Mutating a nanobody against HypC

The target is the bacterial hydrogenase maturation factor HypC: MCLAMPSKVVDVLNDDMAIIELGGVKKTISLGLVEDVTPGDYVIVHVGYALSKIDEDEALKTIALFEEMTKNESVAP

The starting nanobody, numbered sequentially rather than by an antibody scheme: QVQLQESGGGLVQAGGSLRLSCAASGSDSSINIAGWYRQAPGKQRELVAVIWGGNDKYADSVKGRFTISRDNAKNTVYLQMDSLRPEDTAVYYCNAEFYGRPGAEYWGQGTQVTVSS

Modelled complex:
Amino acid sequence: MCLAMPSKVVDVLNDDMAIIELGGVKKTISLGLVEDVTPGDYVIVHVGYALSKIDEDEALKTIALFEEMTKNESVAP
Amino acid sequence: QVQLQESGGGLVQAGGSLRLSCAASGSDSSINIAGWYRQAPGKQRELVAVIWGGNDKYADSVKGRFTISRDNAKNTVYLQMDSLRPEDTAVYYCNAEFYGRPGAEYWGQGTQVTVSS
């Protein structure tokens, strides 16, 4: 399994682009590699592209893992 | 220091093939996500292919002609390019993220691919 920080989709701008949020920071990314993305979905992102949707429960567990690893350093995502 | 080094670029006639390699060195861990991007003169950088876990995905413009793969033992990513066209001419860049450094993106310096008609 890929160990990557999941990002939450907060808005879908069109068929090709969405806004995601990671650690309070919003970014615009391409949806060119994925289908059927809606706000509230979680995605793995690499270099400006969403690679796949991931299950919310899996995403939340992964986010909690990253937060545990970094909670004493105040490192932005 | 982690370094990515592309190789395998060059000049080839249309219809020909090239195989690009991207070797990672200096990392304590294996590649997590890797991809190939390309940038032609006067154009924006675009995705070519990406590989992670047991998955790969391709830009529509290269589907059926290009294949991304990796050799985890060598920490190396490959791009096999077949049926090359003049519009494939670009500098090809490898990038990667490693398991031991989540979220950190590393880039190679690029390798030129020129396809003559």
């Amino acid at each position: 399994m890929c160990l990557a920080m999941p990002s939450k989709v907060v808005d879908v701008l069109n068929d090709d682009m969405a806004i995601i949020e990671l650690g309070g920071v919003k970014k615009t990314i391409s949806l060119g590699l994925v289908e059927d993305v809606t706000p509230g979905d979680y995605v793995i992102v690499h270099v400006g592209y969403a690679l796949s949707k991931i299950d919310e429960d899996e995403a939340l567990k992964t986010i909690a893992l990253f937060e545990e690893m970094t909670k004493n350093e105040s490192v932005a995502p | 220091q982690v370094q990515l080094q592309e190789s395998g670029g060059g000049l080839v006639q249309a219809g020909g093939s090239l195989r690009l390699s991207c070797a990672a060195s200096g990392s304590d861990s294996s590649i997590n996500i890797a991809g190939w991007y390309r940038q032609a003169p006067g154009k924006q950088r675009e995705l070519v292919a990406v590989i992670w876990g047991g998955n790969d995905k391709y830009a529509d413009s290269v589907k059926g002609r290009f294949t991304i793969s990796r050799d985890n033992a060598k920490n190396t990513v490959y791009l096999q390019m077949d049926s090359l066209r003049p519009e494939d001419t670009a500098v090809y860049y490898c990038n990667a993220e490693f398991y031991g450094r989540p979220g950190a993106e590393y880039w190679g310096q690029g390798t030129q691919v020129t396809v003559s008609s």

All structures and binding outcomes here are computed, and none has been checked by experiment.

1. The starting design is the first reference. I33Y replaces a CDR1 isoleucine that rests against the target's Cys2, His46 and Leu51. The variant ranks lower and cannot be placed reliably on the target. A tyrosine ring is probably too large for this space.

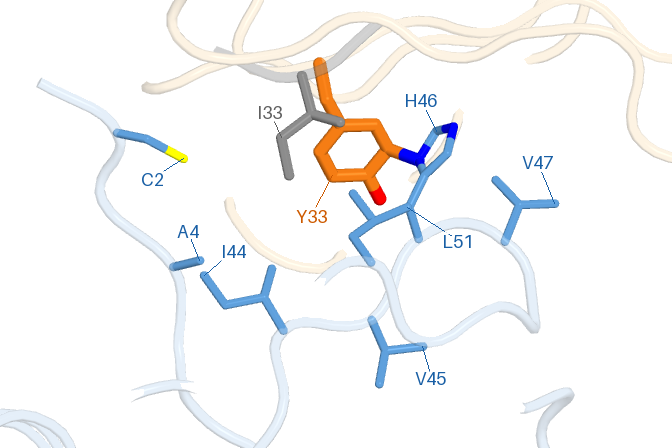
I33Y beside target Cys2, His46 and Leu51, with the old side chain gray, the new one orange and target residues blue. In every panel, a dashed line is a polar contact in that particular model; the text goes by what most predictions agree on, which may be fewer bonds.

2. Y58R changes a CDR2 tyrosine that only grazes target Leu33. The mutation is predicted to be harmless but brings no gain, so the reference stays. Arginine is just as peripheral, which may explain the tolerance, although binder Ile33 and Glu105 lose some packing.

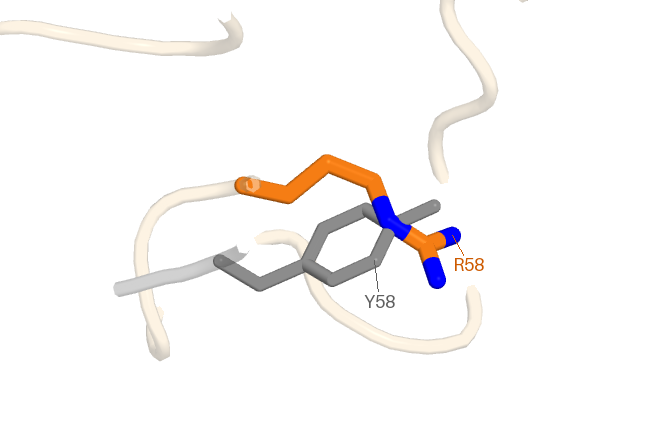
Y58R, with no target residue near enough to be drawn.

3. W52F shrinks a CDR2 ring that lies against target Cys2 and Leu51. Computed binding goes up, and this variant becomes the reference. Phe52 keeps both partners and adds the strand residues Ile44 and Ser52, while binder Asn32 gains packing against target Leu3. The smaller ring seems to settle better into this mostly hydrophobic patch.

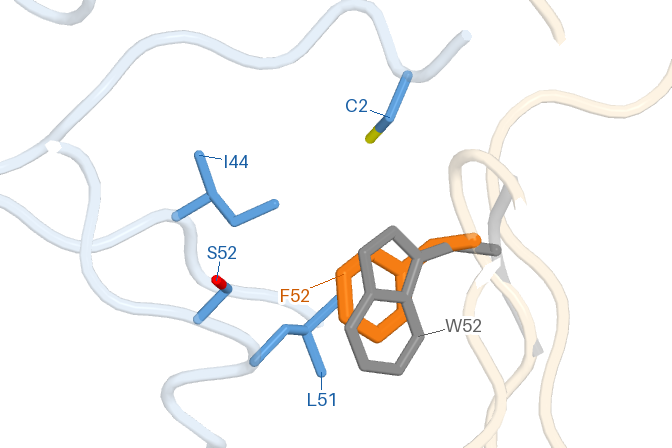
W52F with target Cys2, Ile44, Leu51 and Ser52.

4. F52V removes the ring that touches target Cys2, Ile44, Leu51 and Ser52. The variant ranks far lower, with no dependable binding arrangement. Valine is hydrophobic too, but probably too short to span the patch.

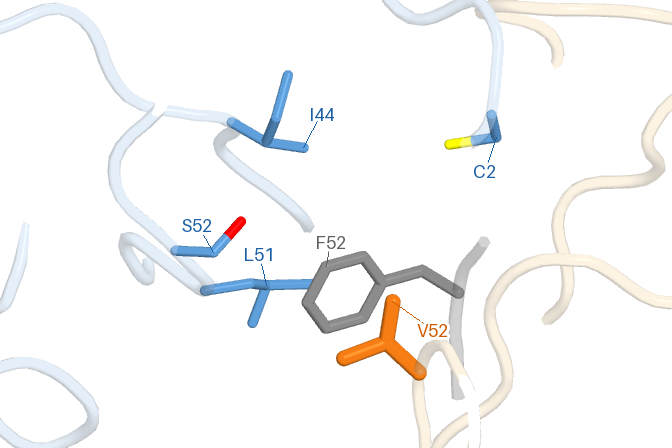
F52V with target Cys2, Ile44, Leu51 and Ser52.

5. F52Y adds a hydroxyl to that same ring. Computed binding is essentially unchanged, and Phe52 stays. Tyrosine preserves the packing on target Cys2, Ile44 and Leu51 and hydrogen-bonds to Ser52 and the Leu51 backbone; the backbone of binder Leu47 also bonds to target Tyr49. The new bonds may only repay the cost of taking polar groups out of water.

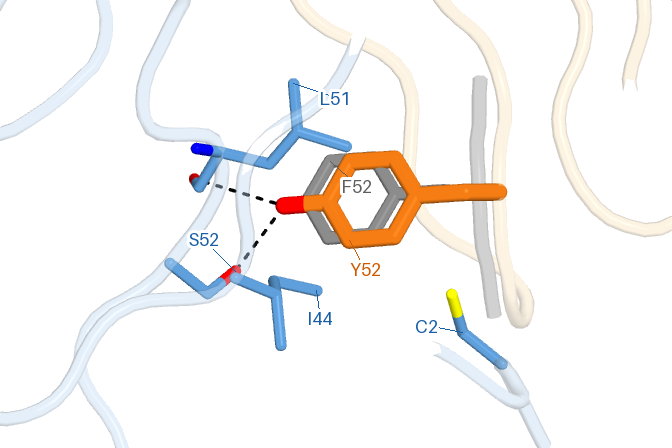
F52Y with target Cys2, Ile44, Leu51 and Ser52.

6. N95R replaces a CDR3 asparagine that hydrogen-bonds to target His46. It is predicted to be very harmful, and the model finds no convincing complex. A long, charged arginine likely cannot fit where the compact amide meets the histidine.

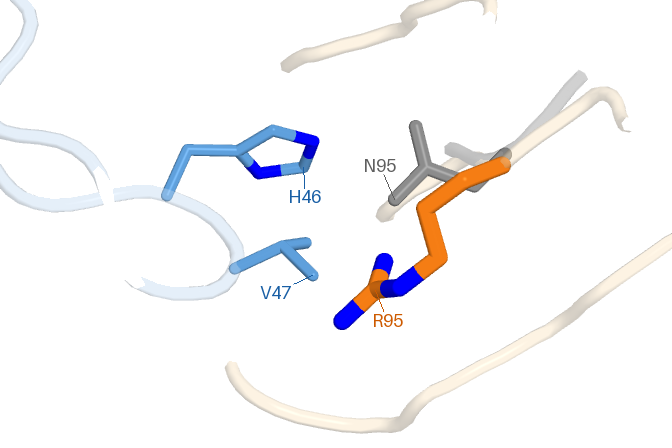
N95R near target His46 and Val47.

7. I33Y/K57E alters the isoleucine lying on target Cys2, His46 and Leu51, along with a CDR2 lysine that touches target Leu33 and hydrogen-bonds to the backbones of Leu33 and Leu51. Computed binding falls sharply, and the docking is uncertain. I33Y was already unfavorable alone. Glutamate cannot donate hydrogen bonds as lysine does, which may add to the damage, but K57E is never tested separately.

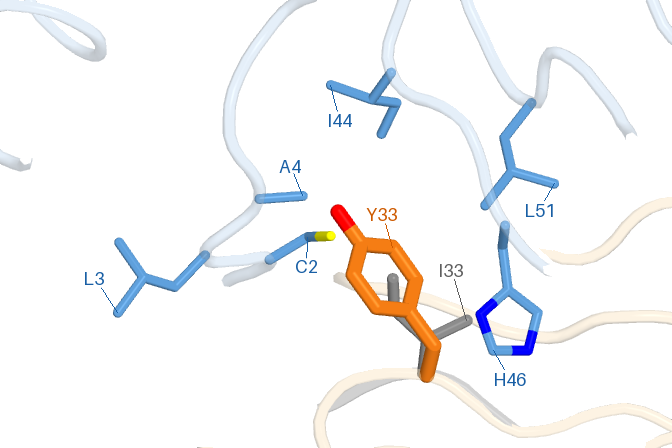
I33Y near target Cys2, His46 and Leu51, with the variant laid onto the earlier design's pose.

8. F52V/Y99D changes the ring on the Ile44 and Leu51 patch and a CDR3 tyrosine that contacts target Met1 and Leu3 and hydrogen-bonds to the Met1 backbone. The pair ranks far lower and has no trustworthy placement. F52V does that on its own, so the effect of aspartate remains unknown.

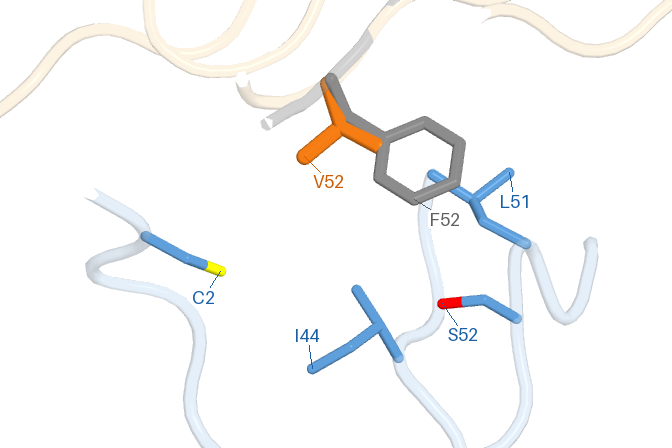
F52V shown against target Cys2, Ile44, Leu51 and Ser52.

9. V50L/N95W enlarges a CDR2 valine touching target Leu51 and the asparagine bonded to target His46. Together they are predicted to impair binding severely, leaving no well-defined complex. As with N95R, a bulky residue at 95 may crowd the histidine, though Leu50 could also contribute.

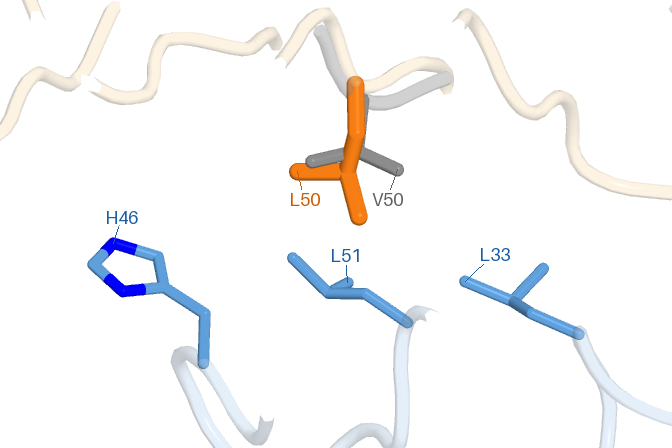
V50L near target Leu33, His46 and Leu51.

10. I33V trims one methyl group from the side chain touching target Cys2, His46 and Leu51. Computed binding goes down. Valine still meets His46 and Leu51 but no longer reaches Cys2. With both a larger and a smaller residue ranking lower, this site appears closely matched to isoleucine.

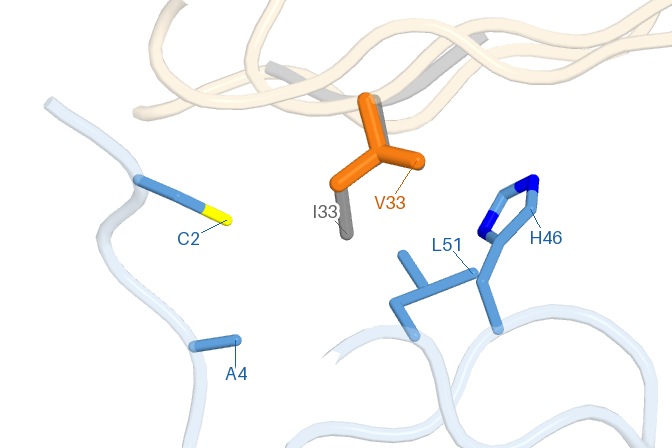
I33V with target Cys2, Ala4, His46 and Leu51.

11. E105Y replaces a CDR3 glutamate that, in the reference, only brushes target Val47. The variant ranks about level and is not kept. Tyrosine does lean on Val47, but binder Glu97 loses its hydrogen bond and packing with target His46, and Asn32 its packing with Leu3. Gain and losses may cancel.

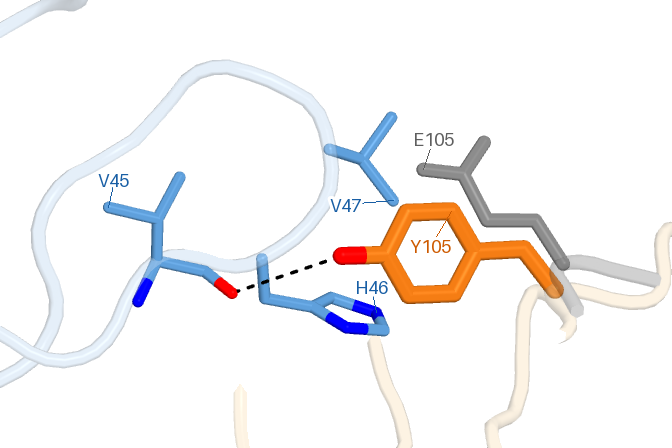
E105Y near target Val45, His46 and Val47.

12. G53T/Y99F adds a side chain to a CDR2 glycine skimming target Met1 and Cys2, and removes the hydroxyl from Tyr99, which touches Met1 and Leu3 and bonds to the Met1 backbone. The combination is predicted to be harmful, and its position on the target is unresolved. Crowding at 53 or a lost hydrogen bond at 99 could be responsible.

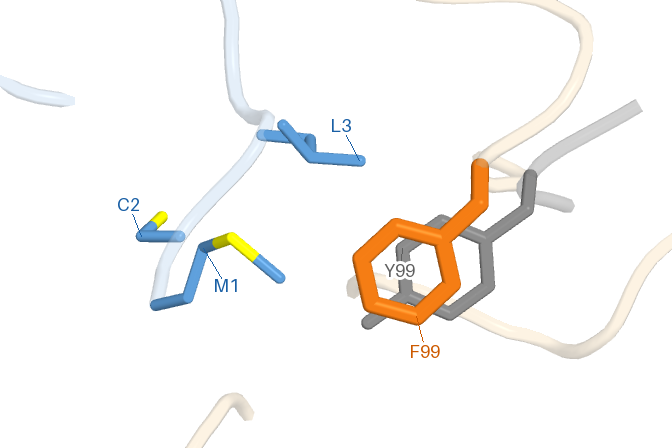
Y99F beside target Met1, Cys2 and Leu3.

13. R101N/E105D changes two CDR3 residues, an arginine with no persistent target contact and the glutamate at the edge of target Val47. The variant ranks higher, and both mutations enter the reference. Asn101 still makes no lasting contact, and Asp105 only grazes His46 and Val47. The backbone of binder Leu47 gains a hydrogen bond to target Tyr49, but that also appeared with F52Y without benefit. The contacts do not explain the gain, and neither mutation can be credited alone.

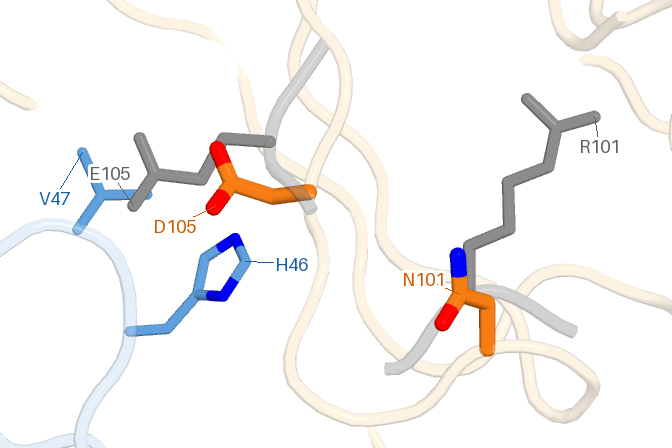
R101N/E105D with target His46 and Val47.

14. N32M/F52R replaces a CDR1 asparagine that touches target Leu3 and bonds to its backbone, plus the ring on the Ile44 and Leu51 patch. Computed binding drops steeply, and no credible complex emerges. Methionine lacks the hydrogen-bonding amide, and arginine brings charge to a largely nonpolar surface; either could be costly.

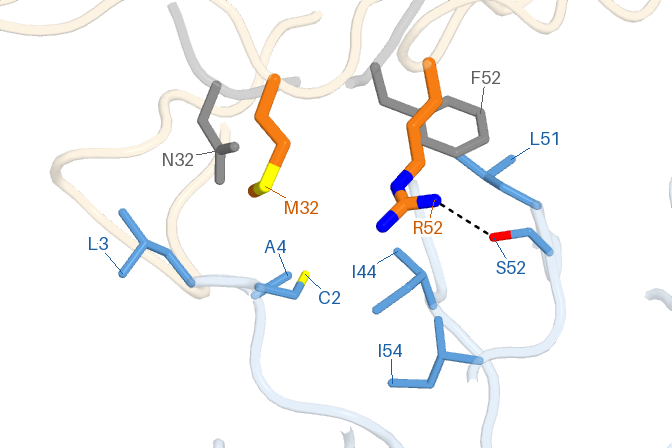
N32M/F52R near target Cys2, Leu3, Ile44, Leu51 and Ser52.

15. F52M/Y58L swaps out the same ring and the tyrosine at the fringe of target Leu33. The variant ranks much lower and cannot be docked with confidence. Since position 58 tolerated arginine, the likelier cause is flexible methionine standing in poorly for a flat ring, although this is not isolated.

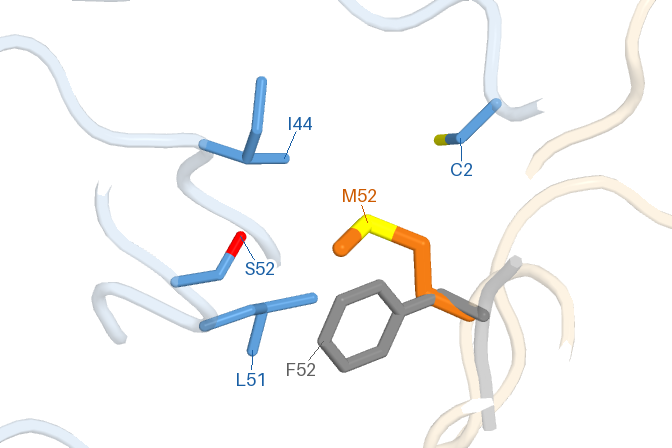
F52M with target Cys2, Ile44, Leu51 and Ser52.

16. P102I replaces a CDR3 proline that touches target Leu3 and the helix residue Phe66. The mutation is predicted to improve binding and joins the reference. Isoleucine has the same partners, so the benefit may come from covering these hydrophobic side chains more fully, or from freeing the loop of proline's backbone constraint.

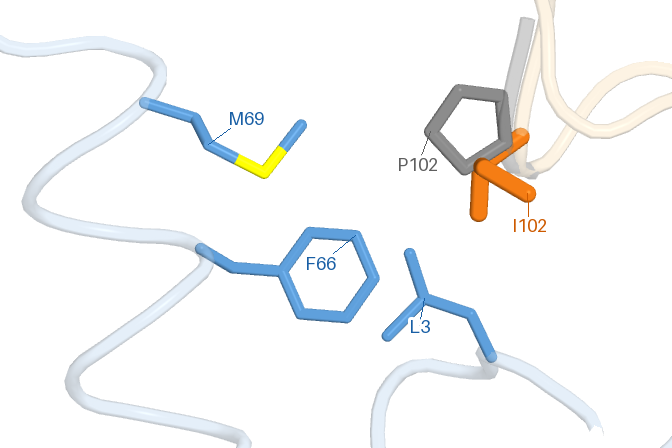
P102I near target Leu3, Phe66 and Met69.

17. F52W/I102P restores the starting residues in place of the phenylalanine on the Ile44 and Leu51 patch and the isoleucine against Leu3 and Phe66. Computed binding goes down. Trp52 reaches target Cys2, Ile44 and Leu51 but misses Ser52, and Pro102 retains only Phe66. This agrees with the separate gains from W52F and P102I.

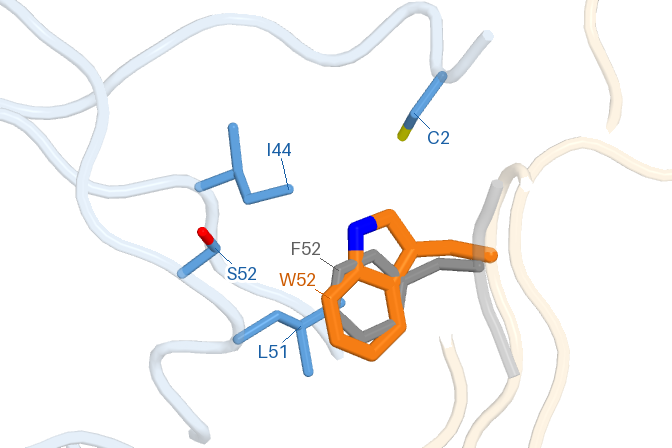
F52W with target Cys2, Ile44, Leu51 and Ser52.

18. G53L puts a large side chain on the glycine that skims target Met1 and Cys2. The variant ranks lower and is set aside, even though leucine rests against both residues and binder Tyr99 gains packing with Met1. The added contacts do not explain the loss. Together with G53T/Y99F, it hints that this loop needs glycine's small size or backbone freedom.

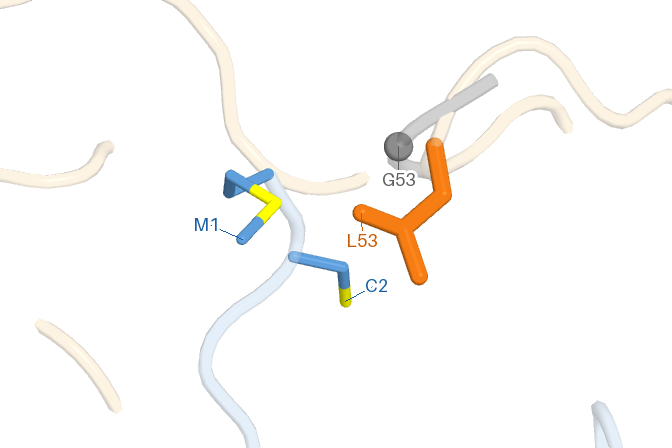
G53L beside target Met1 and Cys2.

The best design is variant 16, carrying W52F/R101N/P102I/E105D. It ranks far above the start, and its predicted interface is moderately confident: QVQLQESGGGLVQAGGSLRLSCAASGSDSSINIAGWYRQAPGKQRELVAVIFGGNDKYADSVKGRFTISRDNAKNTVYLQMDSLRPEDTAVYYCNAEFYGNIGADYWGQGTQVTVSS

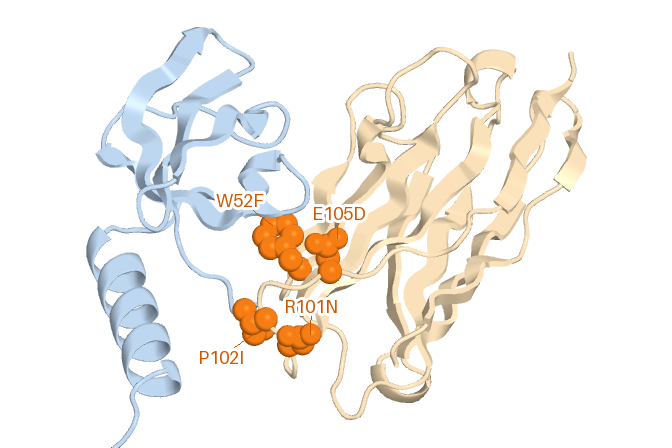
The whole final complex, with the target pale blue, the binder pale orange and side chains that differ from the start as orange spheres.

Against HypC, the predictions favor closely fitted hydrophobic side chains on the N-terminal residues and the strands around Leu51. Binder position 52 does best with phenylalanine or tyrosine over target Cys2, Ile44 and Leu51; tryptophan is less good and valine much worse. Isoleucine suits position 33, against Cys2, His46 and Leu51, and position 102, against Leu3 and Phe66.

Around this packing, the favored design keeps hydrogen bonds from binder Asn95 to target His46 and from Asn32, Lys57 and Tyr99 to the target backbone, though those three are only changed in pairs with other mutations. Binder Val50 touches Leu51, while the unmutated framework residues Tyr37 and Trp107 cover target Val47, and binder Leu47 meets Leu33 and Tyr49. Asn101 and Asp105 are favored as a pair, and positions 58 and 105 tolerate some change. The predictions argue against resizing Ile33, losing the ring at 52, putting bulk at 95 or adding a side chain at Gly53.